The target was a DUF937 domain-containing protein from Paracoccaceae.

Target sequence: MGLLDGILGGIVGAGAARVIEQVLQNNGGVQGLLQNFERNGLGGIAQSWVGNGQNQTVTPEQVQQALGPEALNNLAATTGLDPQALLAQLAQHLPGAVDGMTPGGRMPS

Starting minibinder sequence: SMKKEVEKTEKEFLKIEGIFESIEDSISKKSAKLIKKLISNIKKFFKKIYKKLKKGEISDLEKDFKKLQIAFGVLLLILGDEIKKLLQ

Backbone model:
């Protein structure tokens, strides 16, 4: 169903924009978030999201390490969800969201 | 205006709530529970925001609306993933 696929893409895209943009704003944008991954030994994974190649996956634990406890606790308080459910969602959607925010492998100003 | 943005978001939310209700019995019980909790919290945010709009208390309204948008975003991610599973 081509129409349902388009609606699905719109739903997921709108969700990622709302959540991931907030995460980025609190971490100094895409560059700041990538620096946090670098500091935690995960720079290769994060750089793959900006590059022109295949996006590497990330685990909830790796997201937790890069995001830190304050940002995670704020998301939990806002959504009412436990942190593990939030980490699972972030791990699944962060690579595609960063990739979508860096078209052509370019960092946003 | 902020009032128009809130009303537009509520229209979108009501459509999404309807989609969830139509597929609730077809998705995992874990995901349905999370979505229900998010819907409840988003409704609480809407009540708080409309109360502030009625009273003219604009200073905190943007903060509450941002929180609503985040909760709505997580709802959309979970629901979207469940819809993807249903489409095979």
């Amino acid at each position: 169903m081509g129409l349902l696929d388009g609606i699905l893409g719109g739903i997921v895209g709108a969700g990622a924009a709302r959540v991931i943009e907030q995460v980025l704003q609190n971490n100094g944008g895409v560059q700041g978030l990538l620096q946090n991954f670098e500091r935690n030994g995960l720079g290769g994974i994060a750089q793959s999201w900006v590059g022109n190649g295949q996006n590497q996956t990330v685990t909830p634990e790796q997201v937790q390490q890069a995001l830190g406890p304050e940002a995670l606790n704020n998301l939990a308080a806002t959504t009412g969800l436990d942190p593990q459910a939030l980490l699972a969602q972030l791990a699944q959607h962060l690579p595609g969201a960063v990739d979508g925010m860096t078209p052509g492998g370019r960092m946003p100003s | 205006s902020m009032k128009k943005e809130v009303e537009k978001t509520e229209k979108e939310f009501l459509k999404i709530e309807g989609i969830f209700e139509s597929i609730e019995d077809s998705i995992s019980k874990k995901s349905a529970k999370l979505i229900k909790k998010l819907i409840s919290n988003i409704k609480k945010f809407f009540k708080k925001i409309y109360k502030k709009l009625k009273k003219g208390e604009i200073s905190d309204l943007e903060k509450d609306f941002k929180k609503l948008q985040i909760a709505f975003g997580v709802l959309l991610l979970i629901l979207g993933d469940e819809i993807k599973k249903l489409l095979q």

All structures and effects on binding described here came from computation, not experiment.

The first mutant had glutamate in place of the binder's Lys37, which lay on helix 2 against the target's loop residues Gly80 and Leu81. Predicted binding was weaker. Glutamate kept only the Leu81 contact, suggesting that a shorter, acidic side chain suited this loop less well.

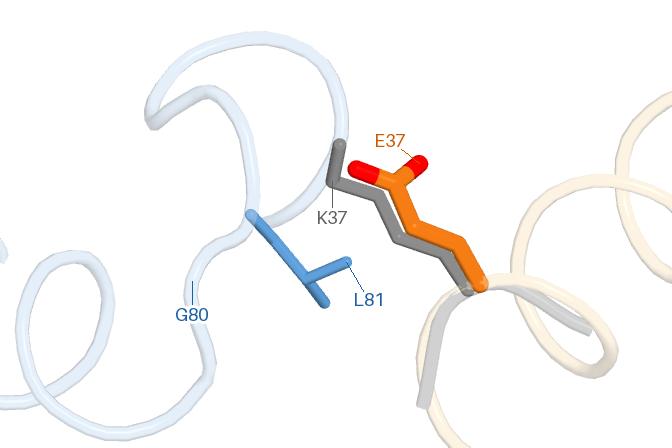
Glutamate in place of Lys37 near target Gly80 and Leu81, with the old binder laid onto the new pose (old side chain gray, new orange, target residues blue). Throughout, dashed lines are the polar contacts of just the one model drawn; only those that persist from model to model count as bonds in the text.

Asparagine in place of Gly73 altered a helix 3 position that grazed the target's Gly15, Arg18 and Val19. This mutant came out far behind in the prediction. Asparagine hydrogen-bonded to target Gln22, but Arg18 lost its salt bridge to binder Glu12 and its hydrogen bond to binder Gln69. The added bulk probably shifted the helices.

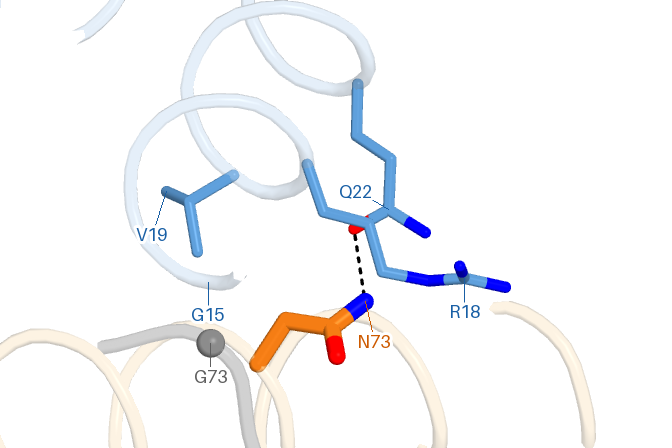
Asparagine in place of Gly73, with target Gly15, Arg18, Val19 and Gln22.

Next came arginine in place of Lys37, beside target Gly80 and Leu81, and methionine in place of Asn41, which hydrogen-bonded to the backbone of target Thr79. The pair was predicted to weaken binding greatly, and no reliable complex emerged. Methionine lacks asparagine's hydrogen-bonding amide, although either substitution could have been responsible.

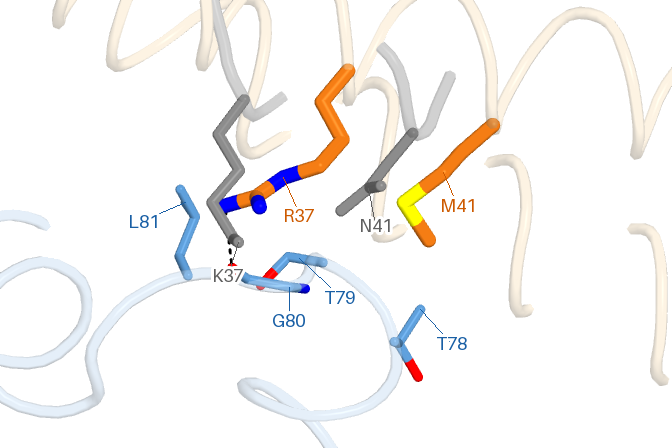
Arginine in place of Lys37 and methionine in place of Asn41, with target Thr78 to Leu81.

Phenylalanine in place of Val74 enlarged a helix 3 residue that touched the target's Val19, Thr79 and Leu86. Predicted binding was stronger, and this mutant became the parent sequence. The ring kept those contacts and reached target Gln89 and Leu90, apparently filling a largely hydrophobic pocket more completely. Binder Asn41 and Phe45 also gained contacts with target Thr78.

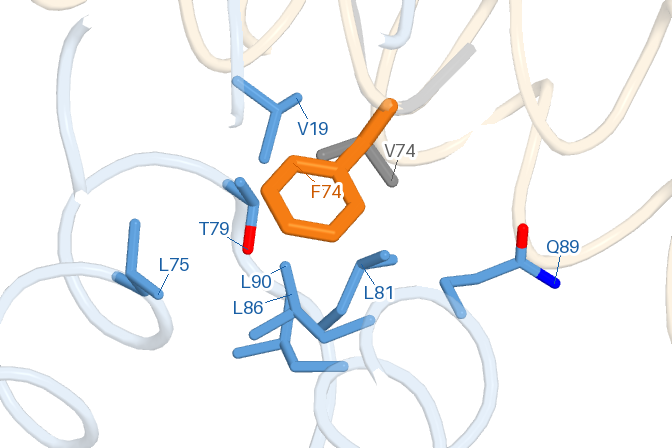
Phenylalanine in place of Val74, among target Val19, Thr79, Leu86, Gln89 and Leu90.

Lysine in place of Leu38 was combined with methionine in place of Phe72. The leucine, on helix 2, had rested on target Thr79 and Leu81, and the phenylalanine, on helix 3, against target Arg18. Predicted binding fell sharply, and the binder could not be placed with confidence. Burying a charge beside Leu81 was a plausible cause, though the lost ring may also have mattered.

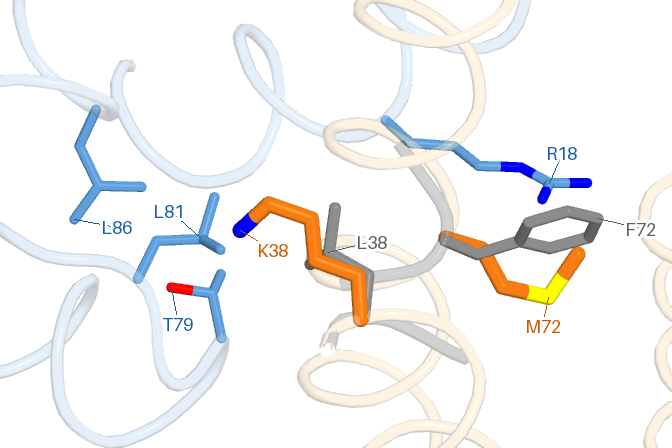
Lysine in place of Leu38 and methionine in place of Phe72, laid onto the parent's pose near target Arg18, Thr79 and Leu81.

Tyrosine in place of Phe74 added a hydroxyl to the ring lying among target Val19, Thr79, Leu86, Gln89 and Leu90. Predicted binding was far weaker. Tyrosine kept all but the Leu90 contact, while binder Asn41 lost its hydrogen bond to target Thr78. The pocket probably had little room for a polar tip, which is also costly to strip of water.

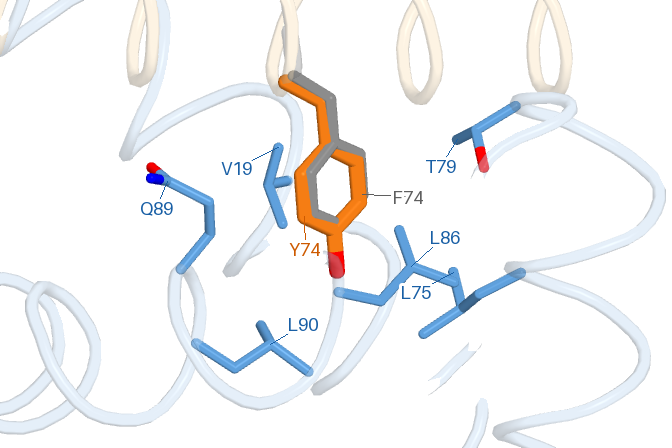
Tyrosine in place of Phe74, with target Val19, Thr79, Leu86 and Leu90.

Another mutant carried valine in place of both Leu38, which touched target Thr79 and Leu81, and Phe74, which occupied the adjoining pocket. The prediction put it far behind the parent sequence. Val38 reached only Leu81 and Val74 only Thr79, so the smaller side chains together seemed to leave the hydrophobic interface underfilled.

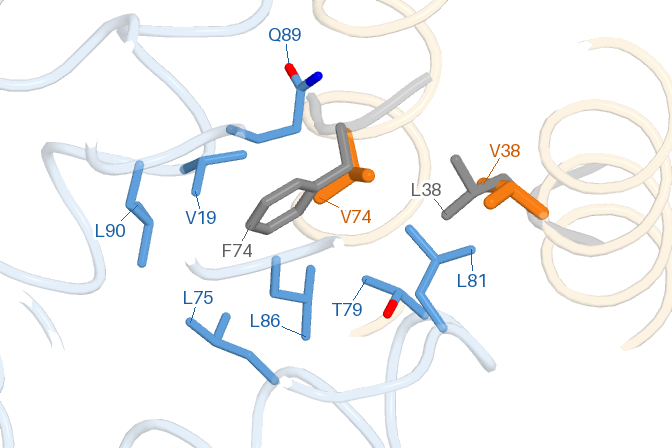
Valine in place of both Leu38 and Phe74, with target Val19, Thr79, Leu81 and Leu86.

On helix 3, leucine in place of Ile70 accompanied valine in place of Ile83. Ile70 had contacted target Gln22 and Thr78, and Ile83 target Leu8. Predicted binding was essentially unchanged, and the parent sequence stayed. Those contacts survived, and Leu70 added target Val19 and Leu75, so extra contacts did not by themselves bring a gain.

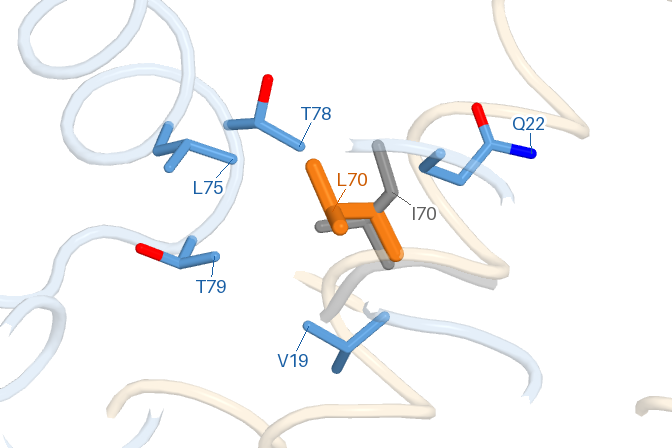
Leucine in place of Ile70, with target Val19, Gln22, Leu75 and Thr78.

Aspartate in place of Lys37, then touching target Leu81, was paired with tyrosine in place of Phe72, against target Arg18. The mutant came out behind in the prediction. Tyrosine held the Arg18 contact, whereas aspartate scarcely reached target Thr79 and Leu81. This echoed the earlier glutamate, though the effect of aspartate was not isolated.

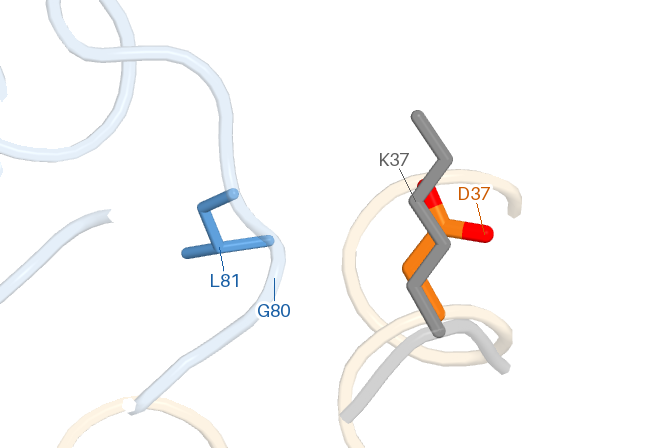
Aspartate in place of Lys37, beside target Gly80 and Leu81.

Isoleucine in place of Leu38 came with serine in place of Asp81. The leucine had lain against target Thr79 and Leu81, while the aspartate, on helix 3, hydrogen-bonded to target Gln92 and His93. Together they were predicted to weaken binding. Isoleucine kept both contacts, but serine lost the hydrogen bonds, and binder Glu12 lost its salt bridge to target Arg18. Either altered branching or shorter polar reach could have contributed.

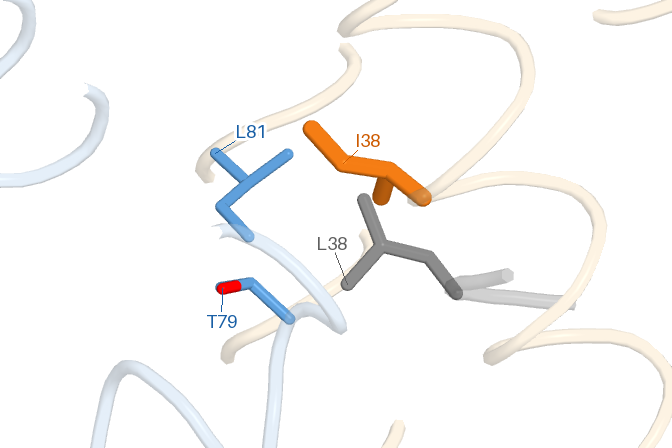
Isoleucine in place of Leu38, beside target Thr79 and Leu81.

Valine in place of the pocket residue Phe74 was then tried with glutamate in place of Leu77, which touched target Gly15, Ala16 and His93 from helix 3. Predicted binding was much weaker, with no dependable bound arrangement. Shrinking one hydrophobic residue and charging its neighbor probably removed much of the nonpolar surface that seated this helix.

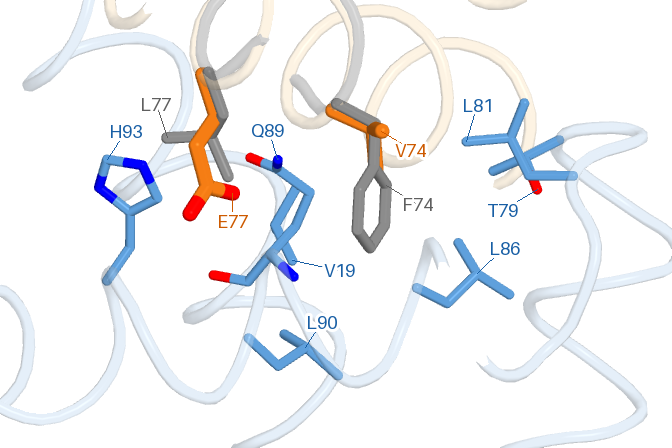
Valine in place of Phe74 and glutamate in place of Leu77, laid onto the parent's pose near target Val19, Leu86, Leu90 and His93.

The next mutant had histidine in place of Phe45, which touched target Thr78 from helix 2, and phenylalanine in place of Ile78, which touched target Gln89 from helix 3. It came out ahead in the prediction and became the parent sequence. His45 hydrogen-bonded to the backbone of target Thr78, and binder Phe78 spread across target Leu81, Ala85 and Gln89. These gains apparently outweighed the loss of binder Asn41's hydrogen bonds to the target backbone, but neither substitution could be credited alone.

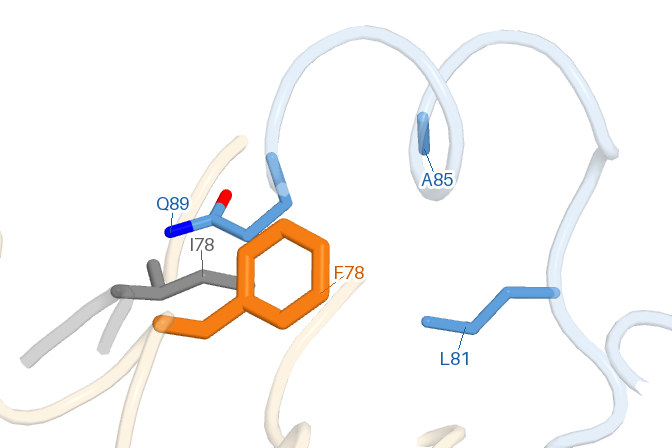
Phenylalanine in place of Ile78, with target Leu81, Ala85 and Gln89.

Methionine in place of Ile70 was coupled with alanine in place of Leu77. In the new parent sequence, Ile70 touched target Val23, Gln25, Asn26 and Thr78, and Leu77 touched target Val19, Gln89 and His93. Predicted binding dropped steeply. Methionine lay against target Gln22, Leu75 and Thr78, while alanine retained only Gln89. Poorer coverage of the two target valines was a possible reason.

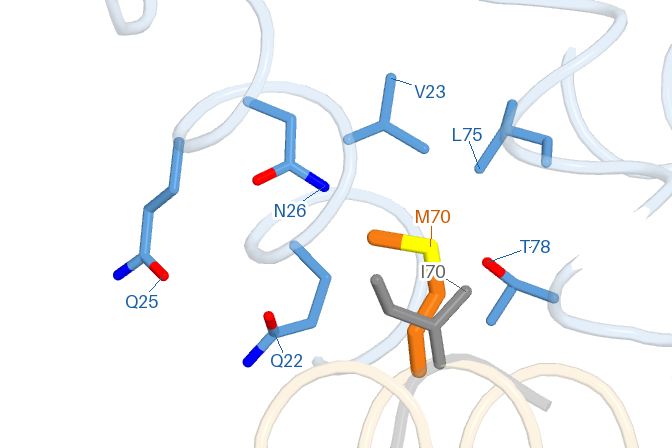
Methionine in place of Ile70, with target Gln22, Val23, Leu75 and Thr78.

Leucine in place of Phe78 removed the ring spanning target Leu81, Ala85 and Gln89. This substitution was predicted to weaken binding. Leucine reached only Gln89, as isoleucine had. Since binder His45 remained, the comparison suggested that the broad aromatic surface made its own contribution.

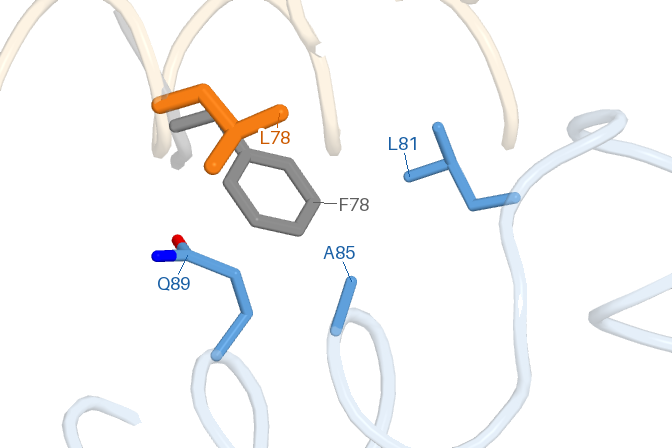
Leucine in place of Phe78, with target Leu81, Ala85 and Gln89.

Serine in place of Asp81 returned on its own, with the aspartate now hydrogen-bonded to target Gln89, Gln92 and His93. The mutant was about level in the prediction and was not carried forward. Serine kept only the Gln89 bond, and binder Phe78 gained contact with target Leu86. The lost bonds may have been worth little in competition with water, or the new packing may have compensated.

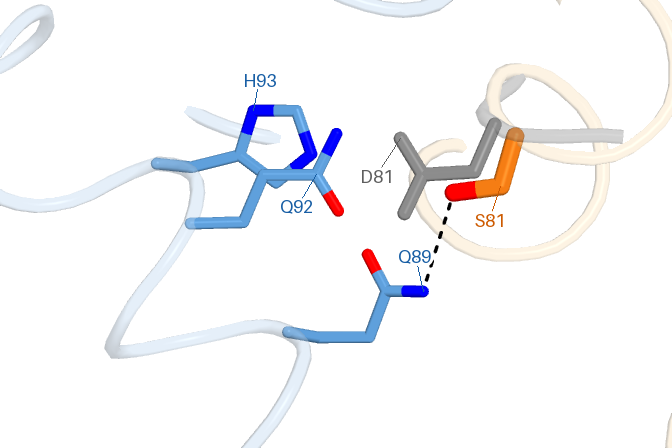
Serine in place of Asp81, with target Gln89, Gln92 and His93.

Alanine in place of Phe74 shortened a side chain that now touched target Val23, Leu75, Thr79, Leu86, Gln89 and Leu90. Predicted binding was far weaker. Only the Thr79 contact remained, and the lone methyl group presumably left most of the pocket empty.

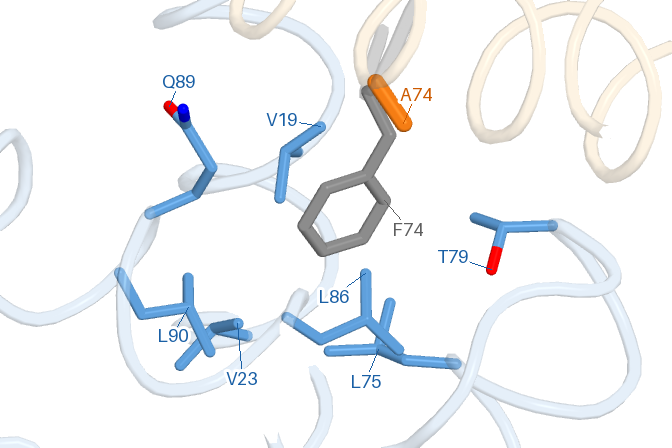
Alanine in place of Phe74, among target Val23, Leu75, Thr79, Leu86 and Leu90.

Leucine in place of Ile19 was joined by threonine in place of Gly73. The isoleucine, on helix 1, had contacted target Leu3 and Ile7, and the glycine had skimmed target Val19, Gln22 and Val23. In the prediction, this mutant fell far behind. Leucine merely brushed target Leu4, while threonine pressed on target Val19. Crowding at position 73 would fit the asparagine result, but the lost helix 1 packing offered another explanation.

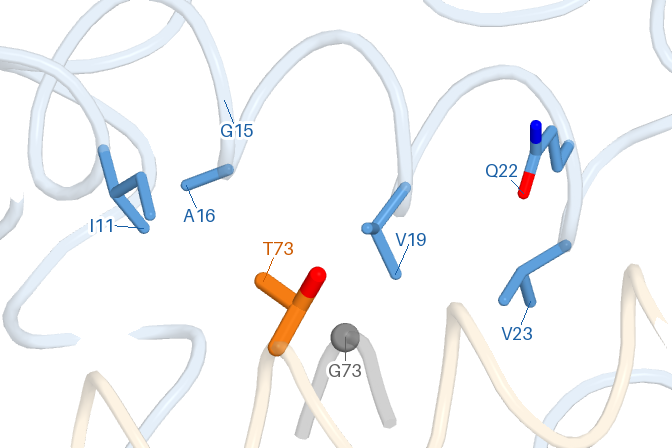
Threonine in place of Gly73, with target Val19, Gln22 and Val23.

Phenylalanine in place of Leu38 put a ring where leucine had met target Thr79 and Leu81. It was predicted to weaken binding greatly. The ring touched only Leu81, and binder Lys37 and Asn41 lost their contacts along target Thr79 to Leu81. The larger side chain may have wedged helix 2 away from the loop.

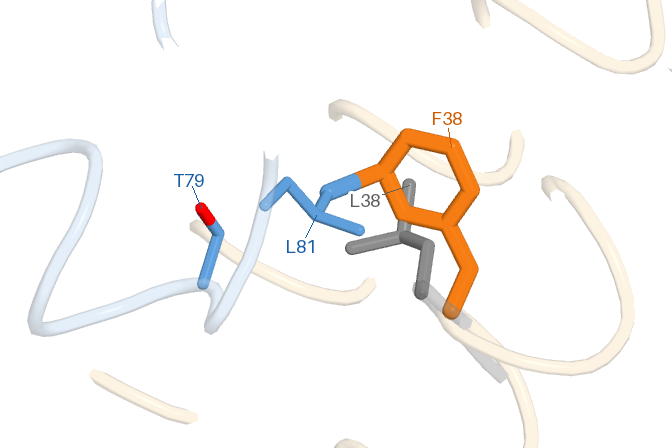
Phenylalanine in place of Leu38, beside target Thr79 and Leu81.

The best design carried histidine in place of Phe45, phenylalanine in place of Val74 and phenylalanine in place of Ile78. Its interface was modelled with confidence, and its predicted binding was far stronger than that of the starting design.

Final sequence: SMKKEVEKTEKEFLKIEGIFESIEDSISKKSAKLIKKLISNIKKHFKKIYKKLKKGEISDLEKDFKKLQIAFGFLLLFLGDEIKKLLQ

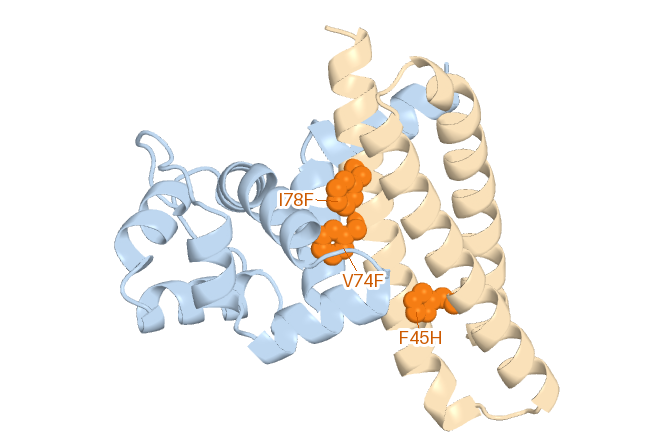
The final complex, with the target pale blue, the binder pale orange and the side chains that differ from the start as orange spheres.

Overall, the predictions favored a hydrophobic face on binder helix 3, with Phe74 filling the pocket around target Leu86 and Leu90, and Phe78 covering target Leu81 and Ala85. They disfavored smaller residues at either position, and tyrosine at 74. Glycine at 73 appeared to let the helices approach closely. Isoleucine or leucine at 70 and leucine at 77 looked worth keeping, though that evidence came from paired substitutions. Position 81 accepted aspartate or serine in the final background.

On binder helix 2, the predictions favored leucine at 38: phenylalanine alone and every pair that replaced it came out behind. Lysine was preferred to acidic residues at 37, and His45 supplied a hydrogen bond to the target backbone whose separate value was untested. The changes to avoid, by these predictions, were underfilling the pocket, adding bulk at 38 or 73 and, less certainly, placing charge at 38 or 77.